User: What is the target, and where is its binding site?

Reply: It is the UPF0212 protein VNG_0879C from Halobacterium salinarum. The site consists mostly of strands and loops, mixing hydrophobic side chains with charged ones.

User: The binder is a nanobody, and these are the sequences.

Target: MSNYVVAMEAAWLVRDVENSDDAIGVAVSEAGKRLNDQDLDYVEVEAGVTGCPACGEGLDAAFLAANTALVGLVLELTVFNADSDEHAQRIAKSEVGGALRDVPLEVIDVIEDGDAPAEEA

Starting binder: QVQLVESGGGLVQAGGSLRLSCAASGFTFSDYIVNWFRRAPGKEREFVAAIVVREGVPFYTDSVQGRFTISRDHAKNTVSLQMNSLRPEDTAVYYCAARQGLFPELFGYWGQGTRVTVSA

Computed backbone of the complex, before any changes:
């Protein structure tokens, strides 16, 4: 068994915003609140996609469609004592997906953390 | 088993219209973000339009805003791109792609493309 750092991407819709900076702030705040409400405040939340022109994704500037934005968030957590990286991914997606119901969510990276001491919740 | 199939491409004169369609089999679009990309000869692939299918919220690149309309049909499990006021610079192979994330296209589903040629 090992600890794994799992990174996921959430595609977050933000309505009633005038610009991308406000949309990013709202998305991070809303995601953080939902995670905290589910006792997942240890999940790190960052904006990672707004203005990602290198991928050529049509969602980089798309948060500017009228007053609605689509913001890519990177969510990161450590899964403790998993049997494998596949097991760690299932745990992370189940917990975070439960908290962020109906938000498109995809695992983007899994890094085995070895036996490094990590704070337990 | 999981497939995306584009259709509706062709040759059209500048100022004309075309409607592209993307049909999914083996999965349902409802939990996906569906994108249209295009690649002109000798150029990199570029974003054209996207729709968050569950919410019906569309997004467009600046050069097609006001001319192209992306839409969904839940019953047919399709996404369409209505292209109006076409210009020669819209000439490209158009690709449909479906994904749940914004970054890694490696895990997304892609169609084979449909060719659009806009003559002057």
């Amino acid at each position: 068994m090992s600890n794994y750092v799992v990174a996921m991407e959430a595609a977050w819709l933000v309505r009633d915003v005038e610009n991308s900076d406000d949309a990013i702030g709202v998305a991070v705040s809303e995601a953080g609140k939902r995670l905290n409400d589910q006792d997942l405040d240890y999940v790190e939340v960052e904006a990672g996609v707004t203005g990602c022109p290198a991928c050529g994704e049509g969602l980089d500037a798309a948060f500017l469609a009228a007053n609605t934005a689509l913001v890519g968030l990177v969510l990161e957590l450590t899964v403790f004592n998993a049997d494998s990286d596949e097991h760690a991914q299932r745990i992370a997606k189940s917990e975070v997906g439960g908290a962020l119901r109906d938000v498109p969510l995809e695992v983007i990276d899994v890094i085995e953390d070895g036996d490094a001491p990590a704070e337990e919740a | 088993q999981v497939q995306l199939v584009e259709s509706g491409g062709g040759l059209v004169q500048a100022g004309g219209s075309l409607r592209l369609s993307c049909a999914a089999s083996g999965f349902t679009f409802s939990d996906y973000i569906v994108n249209w990309f295009r690649r002109a000869p000798g150029k990199e692939r570029e974003f054209v339009a996207a729709i968050v299918v569950r919410e019906g919220v569309p997004f467009y690149t600046d050069s097609v805003q006001g001319r192209f309309t992306i839409s969904r049909d839940h019953a047919k499990n399709t996404v369409s791109l209505q292209m109006n006021s076409l210009r020669p610079e819209d000439t490209a192979v158009y690709y449909c792609a479906a994904r749940q994330g914004l970054f890694p296209e490696l895990f997304g589903y892609w169609g084979q493309g449909t060719r659009v040629t806009v003559s002057a």

How are variants compared?

Reply: Each round makes one or more swaps in the parent, the best binder so far, and is judged against it. Every structure and outcome reflects a computed view of the interface, not a lab measurement. Numbering is sequential along each chain rather than by an antibody scheme.

User: The start has no reliable pose to read contacts from. Does Asp31 to Leu, in CDR1, make it a better binder?

Reply: No, it is predicted to be about the same. The pose stays uncertain, and the parent stays.

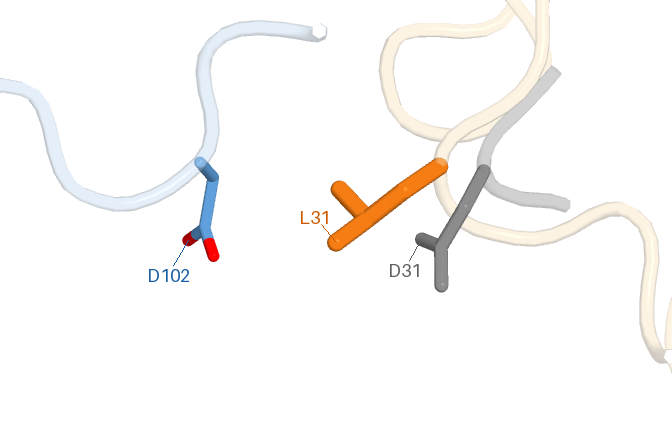
Asp31 to Leu, with the old side chain in gray, the new one in orange and target Asp102 in blue. The close-ups each come from a single predicted structure, whose polar contacts are dashed; the discussion ignores those that don't recur across predictions.

User: What does Glu55 to Phe, in CDR2, do to binding?

Reply: It weakens predicted binding. Losing the charge may matter, but there is no dependable pose to check.

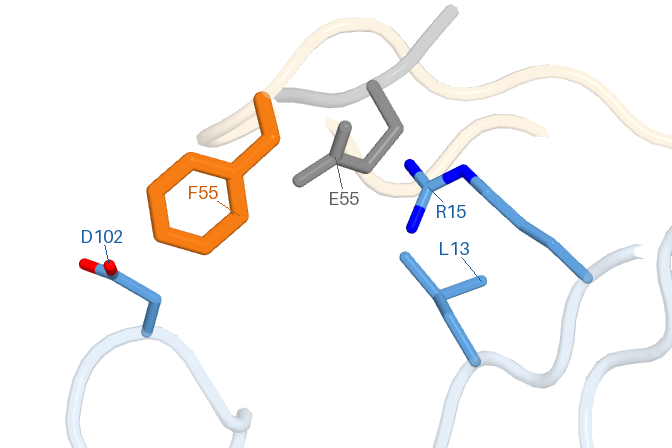
Glu55 to Phe, with target Leu13, Arg15 and Asp102.

User: Does Ile33 to Gly, in CDR1, give a better or a worse binder?

Reply: A worse one, as predicted, again without a settled pose. Glycine removes hydrophobic surface and may loosen the loop.

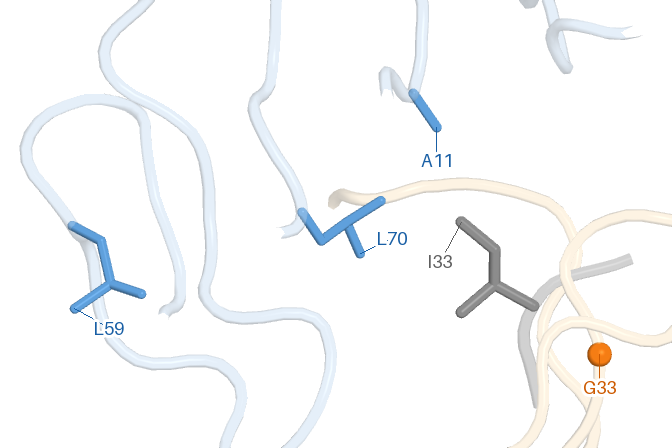
Ile33 to Gly, with target Ala11, Leu59 and Leu70.

User: Should the Val52 to Ile variant, changed in CDR2, bind worse than the parent?

Reply: Yes, it is expected to. The side chain gains just one carbon, and no trustworthy contacts explain the loss.

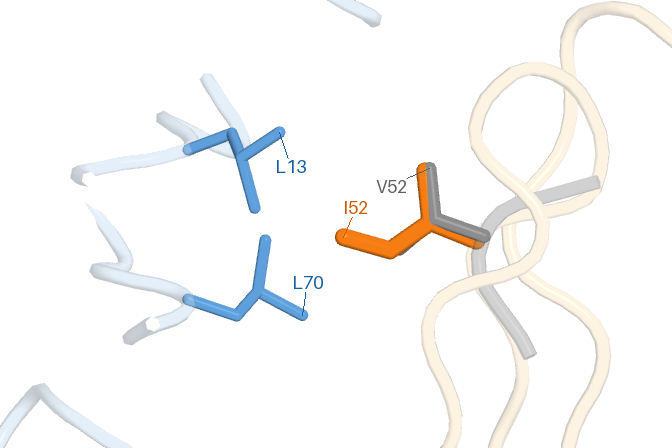
Val52 to Ile, with target Leu13 and Leu70.

User: Is the variant with Gly101 to Lys in CDR3 a stronger binder?

Reply: No, it is predicted to be weaker. Its placement is unresolved, though the loop may need glycine's flexibility.

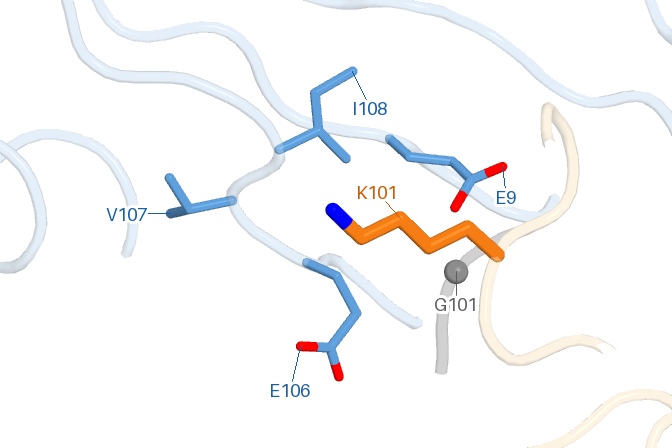
Gly101 to Lys, with target Glu9, Glu106, Val107 and Ile108.

User: Does Phe59 to Ile, in CDR2, improve the binder?

Reply: No, it is modelled as worse. Isoleucine may be a poor substitute for a broad ring, but the pose is too doubtful to tell.

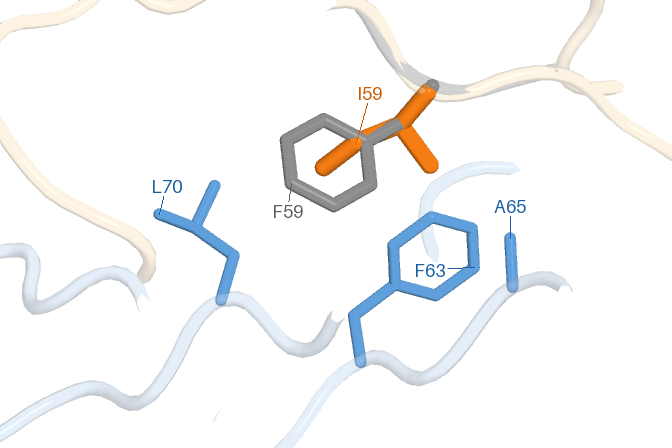
Phe59 to Ile, with the old binder laid onto the new pose, beside target Phe63, Ala65 and Leu70.

User: What do Pro58 to Met in CDR2 and Gln100 to Leu in CDR3 do together?

Reply: They weaken predicted binding. No clear pose emerges and neither swap can be singled out. The start remains the parent.

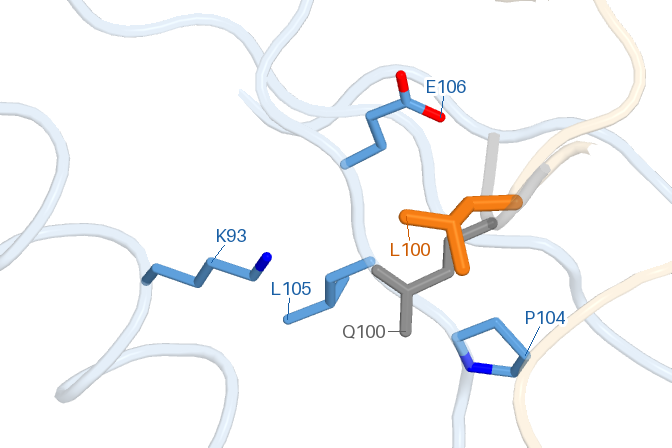
Gln100 to Leu, with target Lys93, Pro104, Leu105 and Glu106.

User: Is the binder better or worse with Asn35 to Gln, in CDR1?

Reply: Better, by prediction, and this becomes the parent. The binder now has a credible pose, with Gln35 just grazing target Phe63. The longer amide may reach the target more easily, though so light a contact hardly explains the gain.

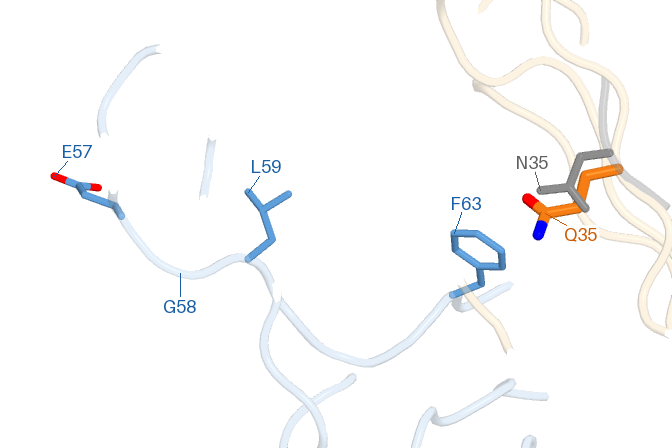
Asn35 to Gln, with target Glu57, Gly58, Leu59 and Phe63.

User: In this parent, Asp31 brushes target Pro104, and Val52 rests against target Leu13 and Leu70. Should Asp31 to Leu with Val52 to Tyr bind worse?

Reply: Yes, far worse in the prediction, and the pose becomes uncertain again. This parent may not accommodate the combined change in size and charge. Neither swap is kept.

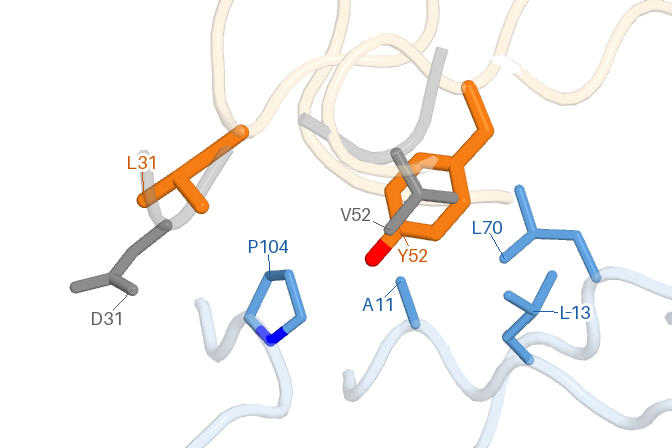
Val52 to Tyr and Asp31 to Leu, with target Ala11, Leu13, Leu70 and Pro104.

User: Binder Arg99, in CDR3, lies against target Glu9 and Glu106, forming a salt bridge with Glu9. Is the variant with Arg99 to Ser and Asp31 to Leu stronger?

Reply: Yes, it is predicted to be far stronger, and both swaps join Gln35 in the parent. Leu31 lies against target Asp102, while Ser99 only skims target Glu106. Binder Leu102 gains contact with target Ala11, binder Phe103 with target Gly51, and binder Phe107 with target Glu106, although binder Ile33 leaves target Pro104. A small residue at 99 may let CDR3 settle closer, outweighing the salt bridge, but this round alone does not separate the swaps.

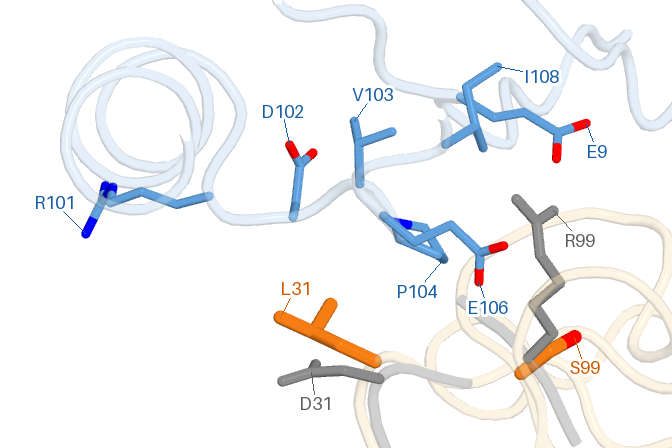
Arg99 to Ser and Asp31 to Leu, with target Glu9, Asp102, Pro104 and Glu106.

User: Binder Glu55 touches target Leu13 and forms a salt bridge with target Arg15. Val57, also in CDR2, meets target Leu13 and Thr68. Do Glu55 to Trp and Val57 to Tyr make a better binder?

Reply: No, the prediction is a far worse one, with no reliable pose. The lost charge pair or crowding by two large rings could be responsible.

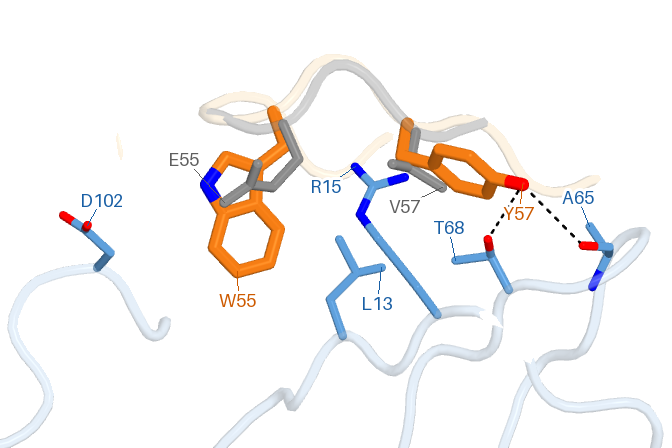
Val57 to Tyr and Glu55 to Trp, with target Leu13, Arg15 and Thr68.

User: In CDR3, Ser99 skims target Glu106, and Phe103 sits against target Thr50, Gly51 and Pro53. What do Ser99 to Arg and Phe103 to Leu do?

Reply: They greatly weaken predicted binding. Arg99 only grazes target Glu106, without regaining its salt bridge. Leu103 instead meets target Ile108 and makes a backbone hydrogen bond to target Glu9, while binder Leu102 loses target Ala11. CDR3 appears to shift, and either swap could cause that.

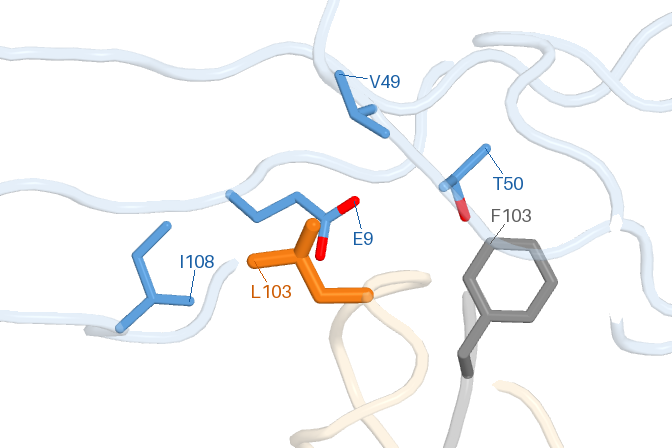
Phe103 to Leu, with the old binder laid onto the new pose, beside target Glu9, Val49, Thr50 and Ile108.

User: Binder Leu106, in CDR3, has no consistent target contact. Does Leu106 to Ile, together with Ser99 to Met, give a better or a worse binder?

Reply: A far worse one, as modelled. Met99 scarcely reaches target Glu106, and Ile106 still has no steady partner. Binder Gly101 loses its backbone hydrogen bond to target Glu106, and binder Leu102 and Phe103 lose target Ala11 and Gly51, respectively. Bulk at 99 or altered branching at 106 may unseat the loop.

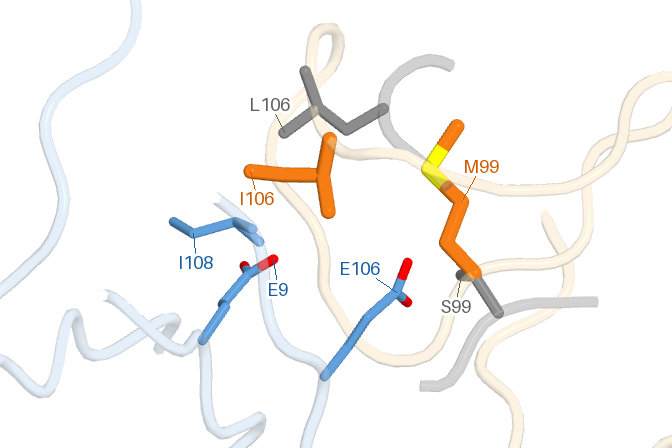
Leu106 to Ile and Ser99 to Met, with target Glu9, Glu106 and Ile108.

User: In CDR2, Arg54 leans on target Asp102, and Phe59 covers target Phe63, Leu64, Ala65, Ala69 and Leu70. Should Arg54 to His with Phe59 to Met bind worse than the parent?

Reply: Yes, it is expected to bind far worse. Yet His54 keeps target Asp102 and adds a hydrogen bond to it, and Met59 keeps the same neighbours. Binder Phe103 loses target Gly51, but the contacts explain little. Since isoleucine at 59 also fares worse, that patch may prefer an aromatic ring, though His54 could share the blame.

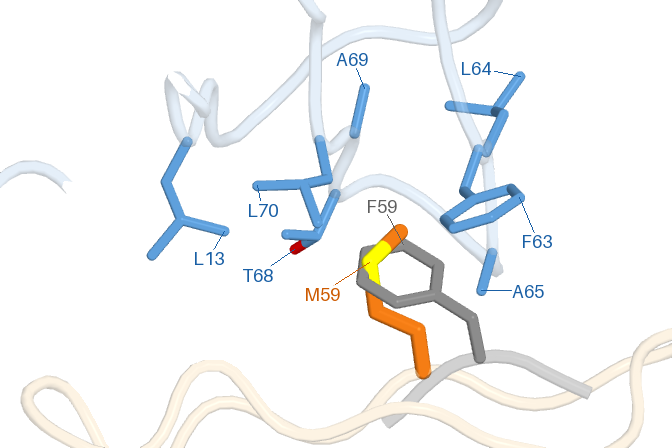
Phe59 to Met, with target Phe63, Leu64, Ala65, Ala69 and Leu70.

User: Binder Gln100 lies along target Pro104, Leu105 and Glu106, with a hydrogen bond to target Lys93 and a backbone one to Glu106. Binder Glu55 still pairs with target Arg15. Is the variant with Glu55 to Trp and Gln100 to Trp stronger?

Reply: No, it is predicted to be far weaker, and its placement becomes doubtful. Both swaps replace polar partners of basic target residues with bulky rings, so either may hurt.

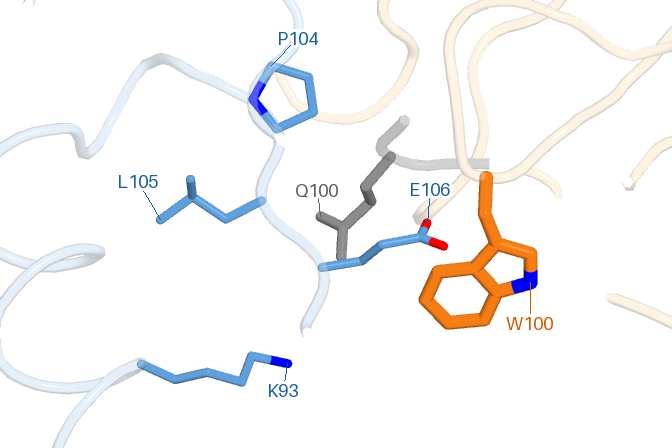
Gln100 to Trp, with target Lys93, Pro104, Leu105 and Glu106.

User: Binder Val52 still rests on target Leu13 and Leu70. Does Val52 to Tyr alone make a better binder?

Reply: Yes, it is predicted to, and it becomes the parent. Tyr52 keeps both contacts and reaches target Pro104, although binder Phe103 loses target Gly51. The ring plausibly spans more hydrophobic surface.

Context matters, because this design differs from the poorly faring Asp31 to Leu and Val52 to Tyr variant only in having serine rather than arginine at 99. That comparison credits Ser99, and suggests the tyrosine helps once CDR3 is seated.

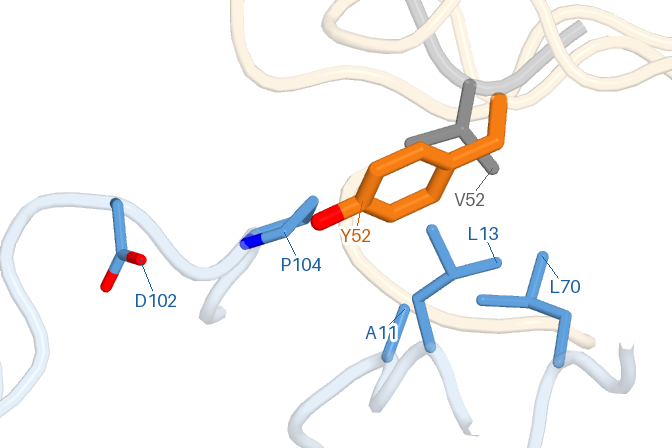
Val52 to Tyr, with target Leu13, Leu70 and Pro104.

User: Here binder Gln100 lies along target Pro104, Leu105 and Glu106, keeping its backbone hydrogen bond to Glu106. What does Gln100 to Pro do?

Reply: It sharply weakens predicted binding. Pro100 keeps those neighbours but trades that bond for one between its backbone and that of target Ala11. Binder Arg54 gains a hydrogen bond to the backbone of target Asp102, binder Ser99 gains one to target Glu9, and binder Leu102 meets target Ala62. Binder Leu31 loses target Asp102. Proline is rigid and lacks a backbone NH, which may cost more than the added contacts repay.

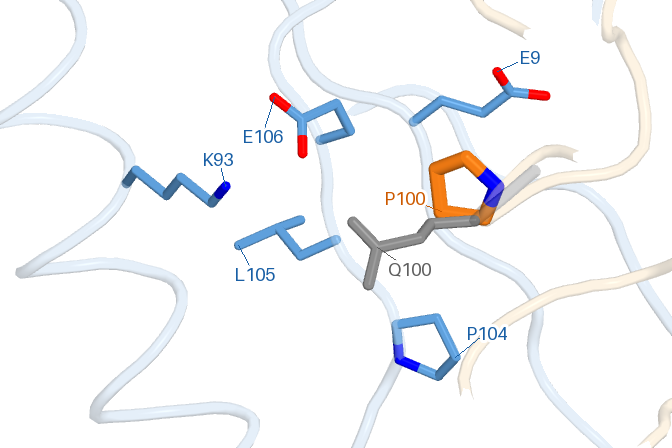
Gln100 to Pro, with target Glu9, Lys93, Pro104, Leu105 and Glu106.

User: Which design is best overall?

Reply: The one carrying Asp31 to Leu, Asn35 to Gln, Val52 to Tyr and Arg99 to Ser. It is predicted to bind far better than the start, with a confidently modelled interface.

Its sequence is: QVQLVESGGGLVQAGGSLRLSCAASGFTFSLYIVQWFRRAPGKEREFVAAIYVREGVPFYTDSVQGRFTISRDHAKNTVSLQMNSLRPEDTAVYYCAASQGLFPELFGYWGQGTRVTVSA

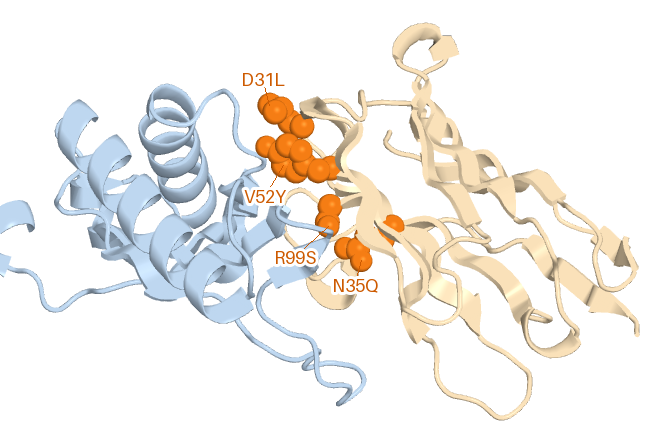
The whole final complex, with the target in pale blue, the binder in pale orange and side chains that differ from the start as orange spheres.

User: What does this target want from a binder?

Reply: The predictions favor hydrophobic cover over target Ala11, Leu13, Phe63 and Leu70. Binder Ile33, Tyr52, Phe59 and Leu102 supply much of it, with aromatic rings favored at 59 and, alongside Ser99, at 52. Binder Gln35, Ala50 and framework Phe47 also gather around target Phe63. In CDR3, Phe103 covers target Val49 and Leu59, and Phe107 covers target Glu106 and Ile108.

Among the binder's polar positions, the predictions favor Glu55 opposite target Arg15, Gln100 with its backbone bond to target Glu106, and a small serine at 99, even at the price of a salt bridge.

They argue against aromatic residues at binder position 55, proline at 100, lysine at 101, glycine at 33 and long side chains at 99, though some of that evidence comes from paired swaps or uncertain poses.